The target was V-type ATP synthase subunit F from Acholeplasmataceae.

Target sequence: MEEKIVAIGTNGNVLLFNSIGITSFVLKPEEVNNKIKELVSKNIEIFIVSENLESVIKPMQEKYKDSPYPIFLMVPIDHKASGVGTEKVRENVKTAIGIDIFKED

Starting nanobody, numbered sequentially along the chain: EVQLVESGGGLVQAGGSLRLSCAASGFTVSENDMYWYRQAPGKEREWVAAIFTSGSTAYADSVKGRFTISRDNSKNTVYLQMNSLKPEDTAVYYCNVGYVSGDYGAQQYWGQGTQVTVSS

The two are predicted to dock like this:
Amino acid sequence: MEEKIVAIGTNGNVLLFNSIGITSFVLKPEEVNNKIKELVSKNIEIFIVSENLESVIKPMQEKYKDSPYPIFLMVPIDHKASGVGTEKVRENVKTAIGIDIFKED
Amino acid sequence: EVQLVESGGGLVQAGGSLRLSCAASGFTVSENDMYWYRQAPGKEREWVAAIFTSGSTAYADSVKGRFTISRDNSKNTVYLQMNSLKPEDTAVYYCNVGYVSGDYGAQQYWGQGTQVTVSS
């Protein structure tokens, strides 16, 4: 019920997550870690992160590797899919994490 | 309380133009990323346009060159200028603020939508 999951990417493709109830951020690489710190302080537990940001968030992943939270899910949000619809994004997320987080019940 | 109220929808012939407005209250438009989405009958809601706090903009490929997002900070309002409209643009158009900080988590907000119908 409370939002515990967000999405972070570097271009408009990530904004499809807004349409399915996942608050999304389009950020420059240098802004990402400060935003993650802010959102962790607001009890965000799951971060869907565009794969092209893996090197940027690696220190955060190492910091939390032994903690139950936060969890970072690297997803190919911008993978060769210009004009990607919500269904394609949903499929990519399900493939990456093995769970359909977009189900309404 | 955050509210977004869309207006300006209606019936227009193909090739025509409409300007949508999104009046915002409870937050400052220029301090938040603002978006337009649309949803056609039987389809999922899709992103259309963004205006970021920096003033830069982005568009879905299907509307580039035809739609322009803008804002008027003195009226706390976001606009979507829609030109060269096609029947495929027929949808309910929604305004969205992408992130407004709350005590718990990250909050986004949606307006109720405004119907745009483009006749052939």

All structures and changes in binding were predicted by computation, and none was checked experimentally.

## Mutant 1: D33T, Y99R and G102P

Against the parent sequence, this mutant was predicted to lose on affinity. In CDR3, Y99 had packed against target F25 and L39 and hydrogen-bonded to E38, while G102 grazed target K42. D33 in CDR1 had no stable contact. The mutant could not be placed reliably, and no single mutation could be blamed.

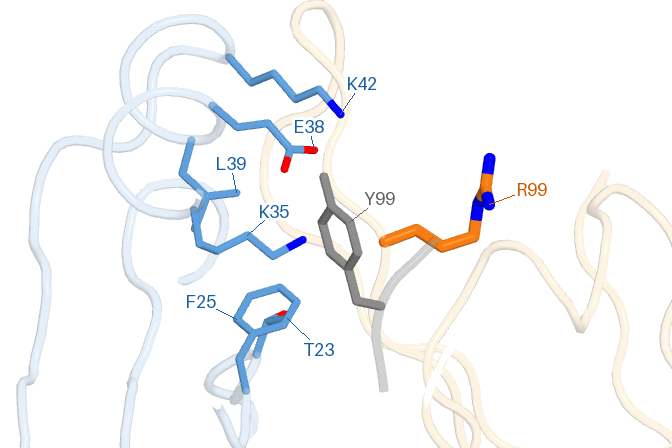
Y99R near target F25, E38 and L39, with the old side chain in gray, the new one in orange and target residues in blue. Dashes in these pictures mark polar contacts in a single prediction; the text goes by what most predictions agree on, which may be fewer bonds.

## Mutant 2: D33T

D33T alone was predicted to associate with the target less readily than the parent sequence. It removed a negative charge from CDR1 and left the binding mode uncertain. Because the aspartate had made no lasting contact, the contacts did not explain the loss.

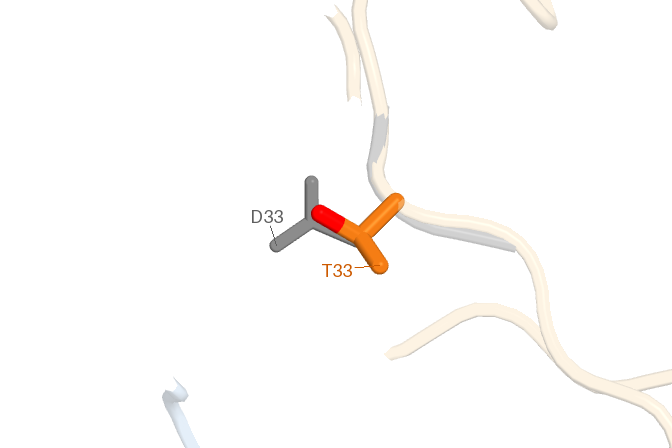
D33T overlaid on the parent pose, with no target residue near enough to show.

## Mutant 3: F52D

Following F52D, the target was expected to be bound worse than by the parent sequence. This CDR2 phenylalanine had rested on V26 in a target strand, and the mutant had no dependable pose. A small, charged carboxylate was probably a poor partner for that nonpolar side chain.

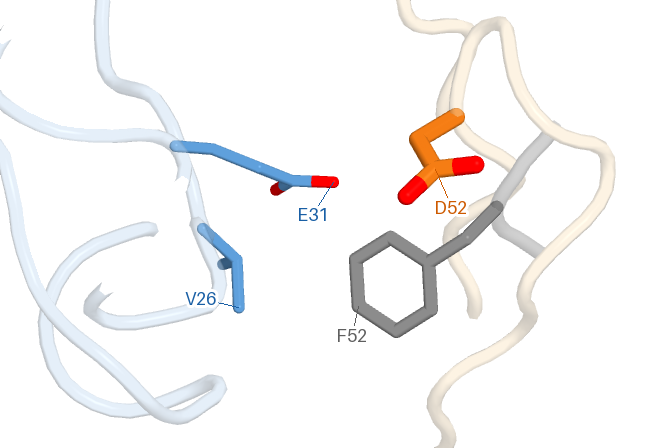
F52D with target V26 and E31.

## Mutant 4: Y35A, Y99R and Y104W

This mutant's affinity was estimated to be lower than that of the parent sequence. Y35 in CDR1 had lain against target L15, while in CDR3 Y99 had covered target F25 and L39 and Y104 had met target E2. No clear pose emerged. Lost aromatic packing was a plausible cause, although the mutations could not be separated.

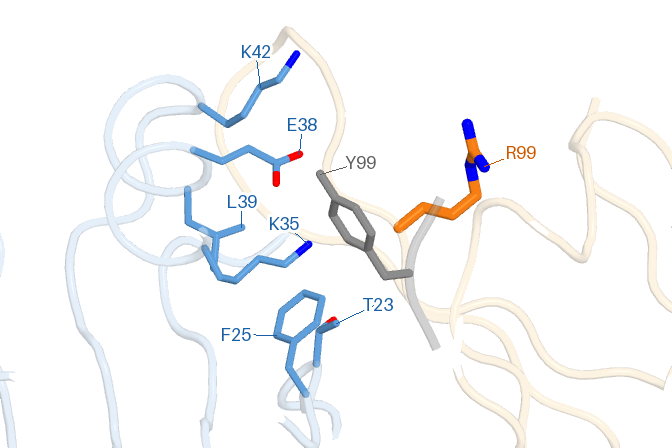
Y99R among target T23, F25, K35, E38, L39 and K42.

## Mutant 5: Y99L, S101K and G105W

These CDR3 mutations were predicted to lose on affinity to the parent sequence, and the complex was poorly defined. Leucine could not reproduce the hydrogen bond from Y99 to target E38. S101 and G105 had both brushed target K42, so lysine may have introduced repulsion and tryptophan crowding.

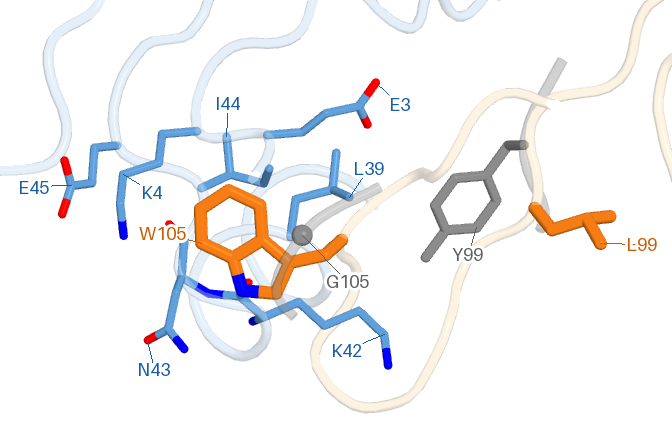
Y99L and G105W overlaid on the parent pose, near target E3, L39, K42 and I44.

## Mutant 6: G98Q

G98Q was modelled as associating less readily than the parent sequence. This CDR3 glycine had only skimmed target N18 and T23, and glutamine left the pose unresolved. The site may have lacked room for a large side chain, or the loop may have needed glycine's backbone freedom.

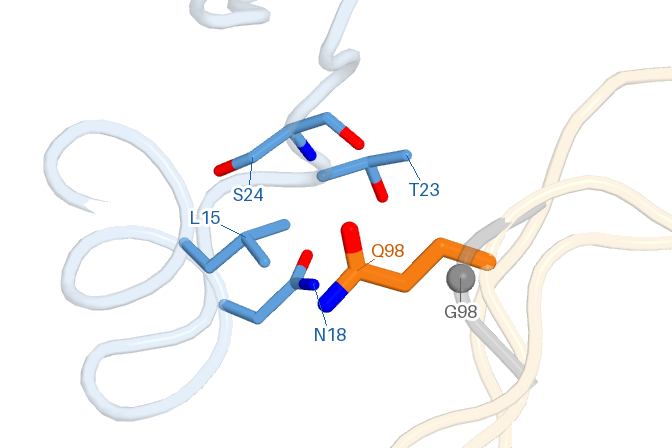
G98Q overlaid on the parent pose, beside target L15, N18, T23 and S24.

## Mutant 7: Y35R, F52H and S101T

After these mutations, the target was predicted to be bound worse than by the parent sequence. Y35 and F52 had covered target L15 and V26, respectively, whereas S101 scarcely reached target K42. No trustworthy pose was found. More polar side chains on those hydrophobic spots offered a likely, though unproven, explanation.

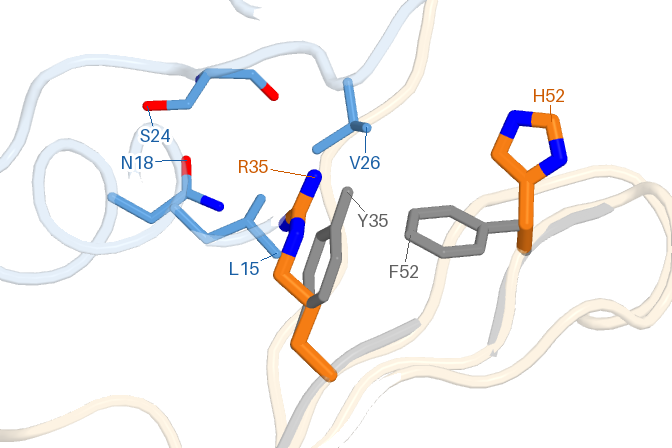
Y35R and F52H overlaid on the parent pose, near target L15, N18, S24 and V26.

## Mutant 8: G102P

The affinity of G102P was estimated to be far higher than that of the parent sequence. The glycine had grazed target K42, and the proline merely grazed N43, so the main change lay elsewhere in CDR3. Y99 gave up its packing on target F25 and L39 and its hydrogen bond to E38, while binder V100 settled against target F25, L39 and K42.

Proline restricts the backbone, and it probably held the loop in a shape that presented valine to this largely hydrophobic patch. Its benefit had been hidden in mutant 1, where D33T and Y99R accompanied it. G102P became the parent sequence.

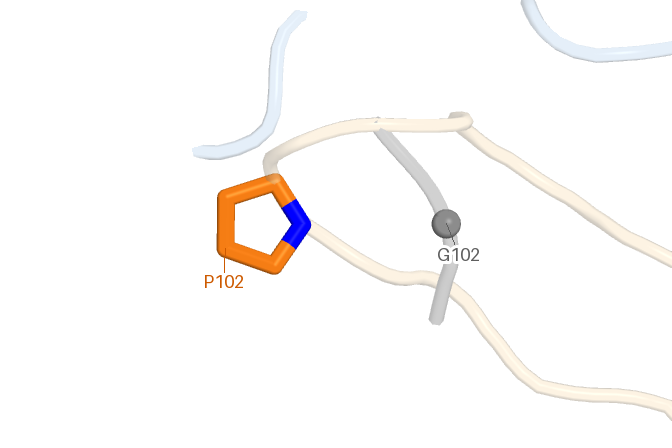
G102P with the previous binder overlaid on the new pose, and no target residue near enough to show.

## Mutant 9: G98L, Y104W and Q108M

Against the new parent sequence, this mutant was predicted to lose heavily on affinity. In CDR3, Q108 had hydrogen-bonded to target N18 and T23 and packed against N18 and G21, while G98 and Y104 lightly touched target T23 and E3, respectively. The mutant lacked a credible pose. Methionine could not replace the amide's hydrogen bonds, and bulk at position 98 may again have interfered.

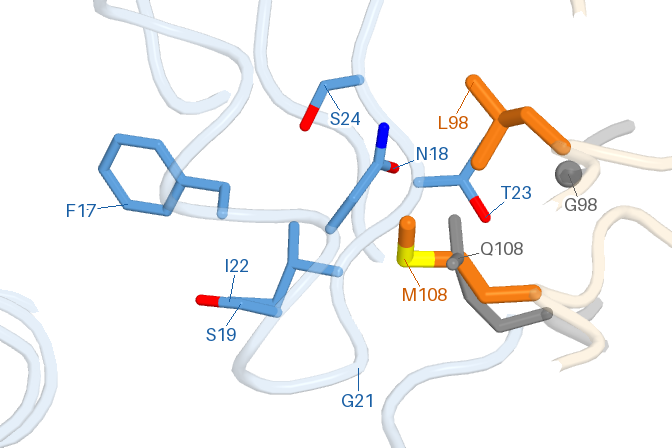
Q108M and G98L overlaid on the parent pose, near target N18, G21 and T23.

## Mutant 10: N96Y, V100Y and Q108N

This mutant was computed to associate far less readily than the parent sequence, and its placement was uncertain. N96, at the start of CDR3, had only brushed target N18, but V100 had nestled among target F25, L39, K42 and I44. Tyrosine may have overfilled the valine's site, and asparagine may have been too short to reproduce the hydrogen bonds of Q108. Neither effect was isolated.

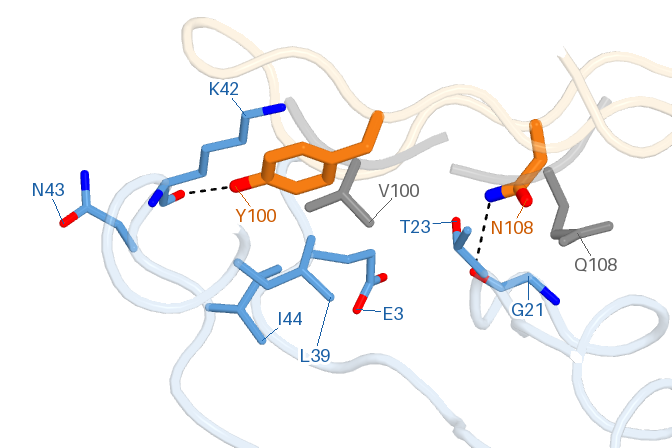
V100Y and Q108N with target T23, L39, K42 and I44.

## Mutant 11: N96H, Y99R and A106V

Following these CDR3 mutations, the target was expected to be bound far worse than by the parent sequence. N96 and Y99 had made only glancing contacts, but A106 had packed against target E3 and formed a backbone-to-backbone hydrogen bond with it. No reliable pose remained. Branched valine might have disturbed that close approach, though the other mutations could also have been responsible.

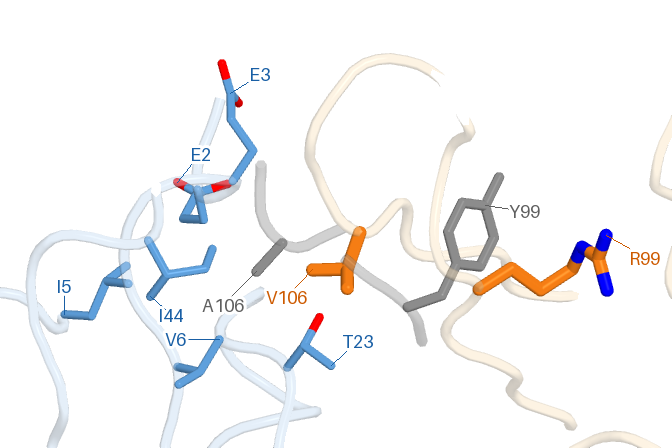
A106V and Y99R near target E2, E3, I5 and T23.

## Mutant 12: V100S

The affinity of V100S was estimated to be far lower than that of the parent sequence, and the binding mode became indeterminate. Serine is smaller and more polar than valine, and presumably could not fill the hydrophobic site between target F25, L39, I44 and the aliphatic stem of K42.

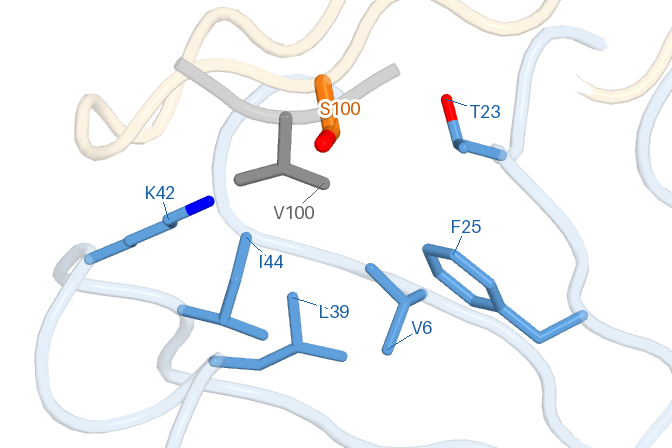
V100S overlaid on the parent pose, among target F25, L39, K42 and I44.

## Mutant 13: A58L

A58L was predicted to roughly tie with the parent sequence on affinity. The CDR2 alanine had made no persistent contact, and leucine only just reached target N11 and G12, while binder V100 lost its packing on target F25. The added bulk seemed tolerated but unproductive, and the parent sequence was retained.

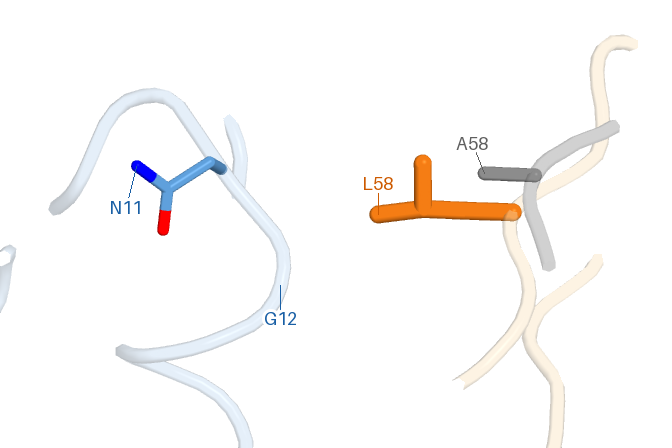
A58L beside target N11 and G12.

## Mutant 14: G105A

G105A was predicted to associate far less readily than the parent sequence. The glycine had barely met target E3, yet adding a methyl group left no well-defined pose. So slight a contact did not explain the loss; CDR3 may have required a backbone conformation or tight clearance that only glycine allowed.

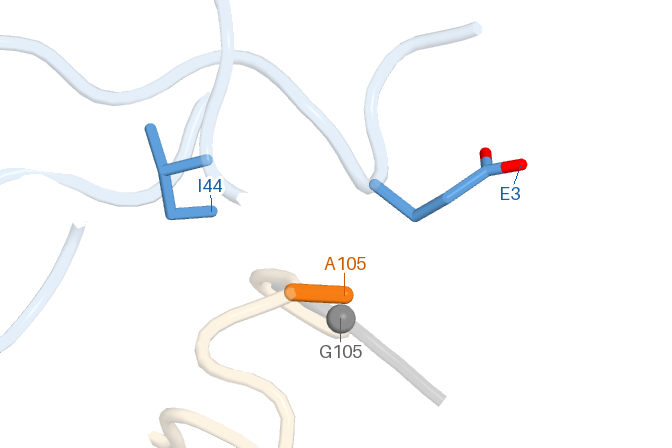
G105A overlaid on the parent pose, near target E3 and I44.

## Mutant 15: V100I

Following V100I, the target was predicted to be bound far worse than by the parent sequence. Isoleucine kept none of valine's packing, and Y99 returned to target F25 and L39. Binder A106 exchanged its contacts with target E3 for packing on T23, and Q108 lost a hydrogen bond to target N18. The loop thus resembled its starting arrangement. Together with V100S, this suggested that the site selected for size and shape as well as hydrophobicity.

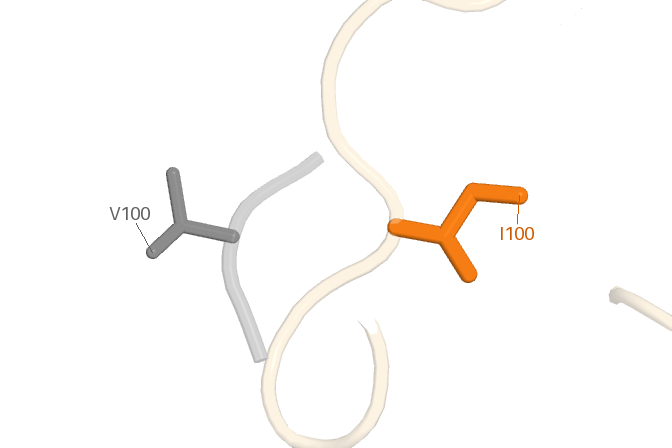
V100I with the parent binder overlaid on the mutant pose, and no target residue near enough to show.

## Mutant 16: Y35N

The affinity of Y35N was estimated to be lower than that of the parent sequence. Tyrosine had packed against L15 in a target helix, whereas asparagine only skimmed L15 and N18. The short amide apparently could not replace the ring's broad surface, consistent with the losses in mutants carrying alanine or arginine here.

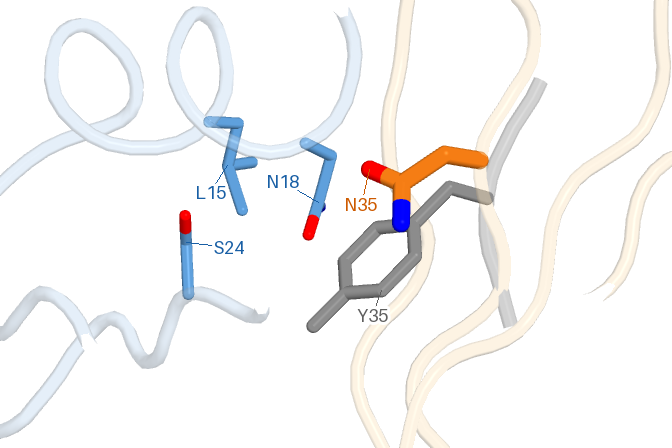
Y35N with target L15, N18 and S24.

## Mutant 17: A58L, N96Y and S101T

Against the parent sequence, this mutant was predicted to win on affinity. The pose shifted, and L58 packed against target K28, which alanine had not reached. Where N96 had only grazed target N18, Y96 hydrogen-bonded to it and to the backbone of S24. T101, like the serine, barely contacted target K42.

Binder D33 gained a salt bridge with target K35. Y35 left target L15 to pack on F25 and hydrogen-bond to the backbone of V26, while framework Y37 lost its hydrogen bonds to target L15 and N18. The longer reach of Y96 may have encouraged the shift, but A58L alone had tied and the other mutations were never tested singly, so the gain belonged to the combination. All three were kept.

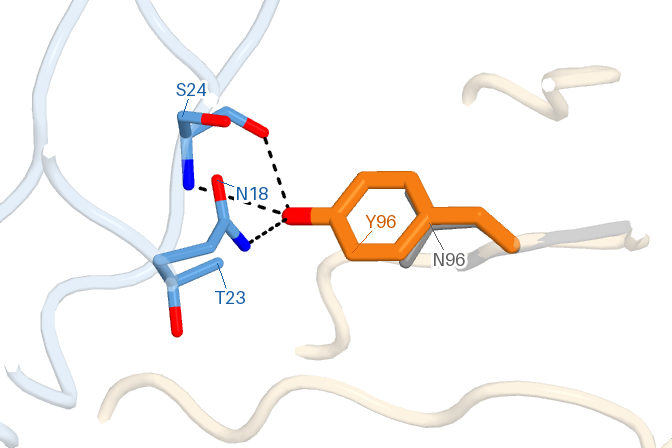
N96Y with the previous binder overlaid on the new pose, beside target N18, T23 and S24.

## What the predictions favored

The best design combined A58L, N96Y, S101T and G102P. It had a confidently modelled interface and was predicted to bind far better than the starting nanobody.

Final sequence: EVQLVESGGGLVQAGGSLRLSCAASGFTVSENDMYWYRQAPGKEREWVAAIFTSGSTLYADSVKGRFTISRDNSKNTVYLQMNSLKPEDTAVYYCYVGYVTPDYGAQQYWGQGTQVTVSS

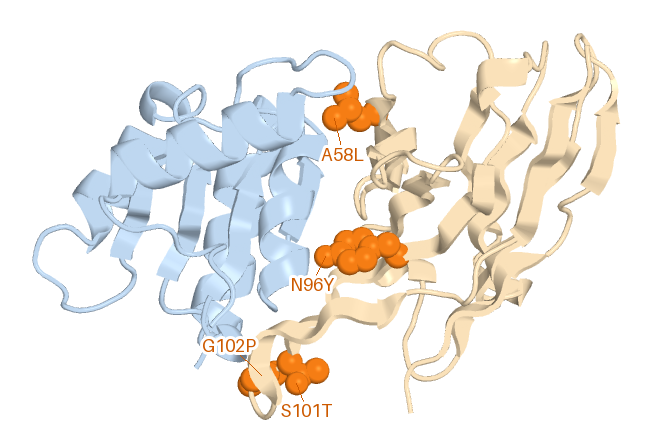
The final complex, with the target in pale blue, the binder in pale orange and the mutated side chains as orange spheres.

The predictions favored a CDR3 with proline at 102, glycine at 98 and 105, and valine at 100, which finally packed against target L39, K42 and I44. Around target N18 they favored side chains with the reach and polarity to hydrogen-bond, supplied by Y96 and Q108. The small A106 paired its backbone with target E3.

Aromatic residues were preferred at binder positions 35 and 52, covering the target strand from F25 to L27. In the framework, W47 also packed on target V26, while Y37, R45 and W110 covered target L15. At the charged edge, binder D33 paired with target K35, S54 hydrogen-bonded to target E31, and S56, T57 and L58 engaged target K28, although several of these residues were never varied.

The predictions disfavored short polar replacements for Y35 or F52, removal of the aspartate at 33, side chains at 98 or 105, and even a conservative change to V100.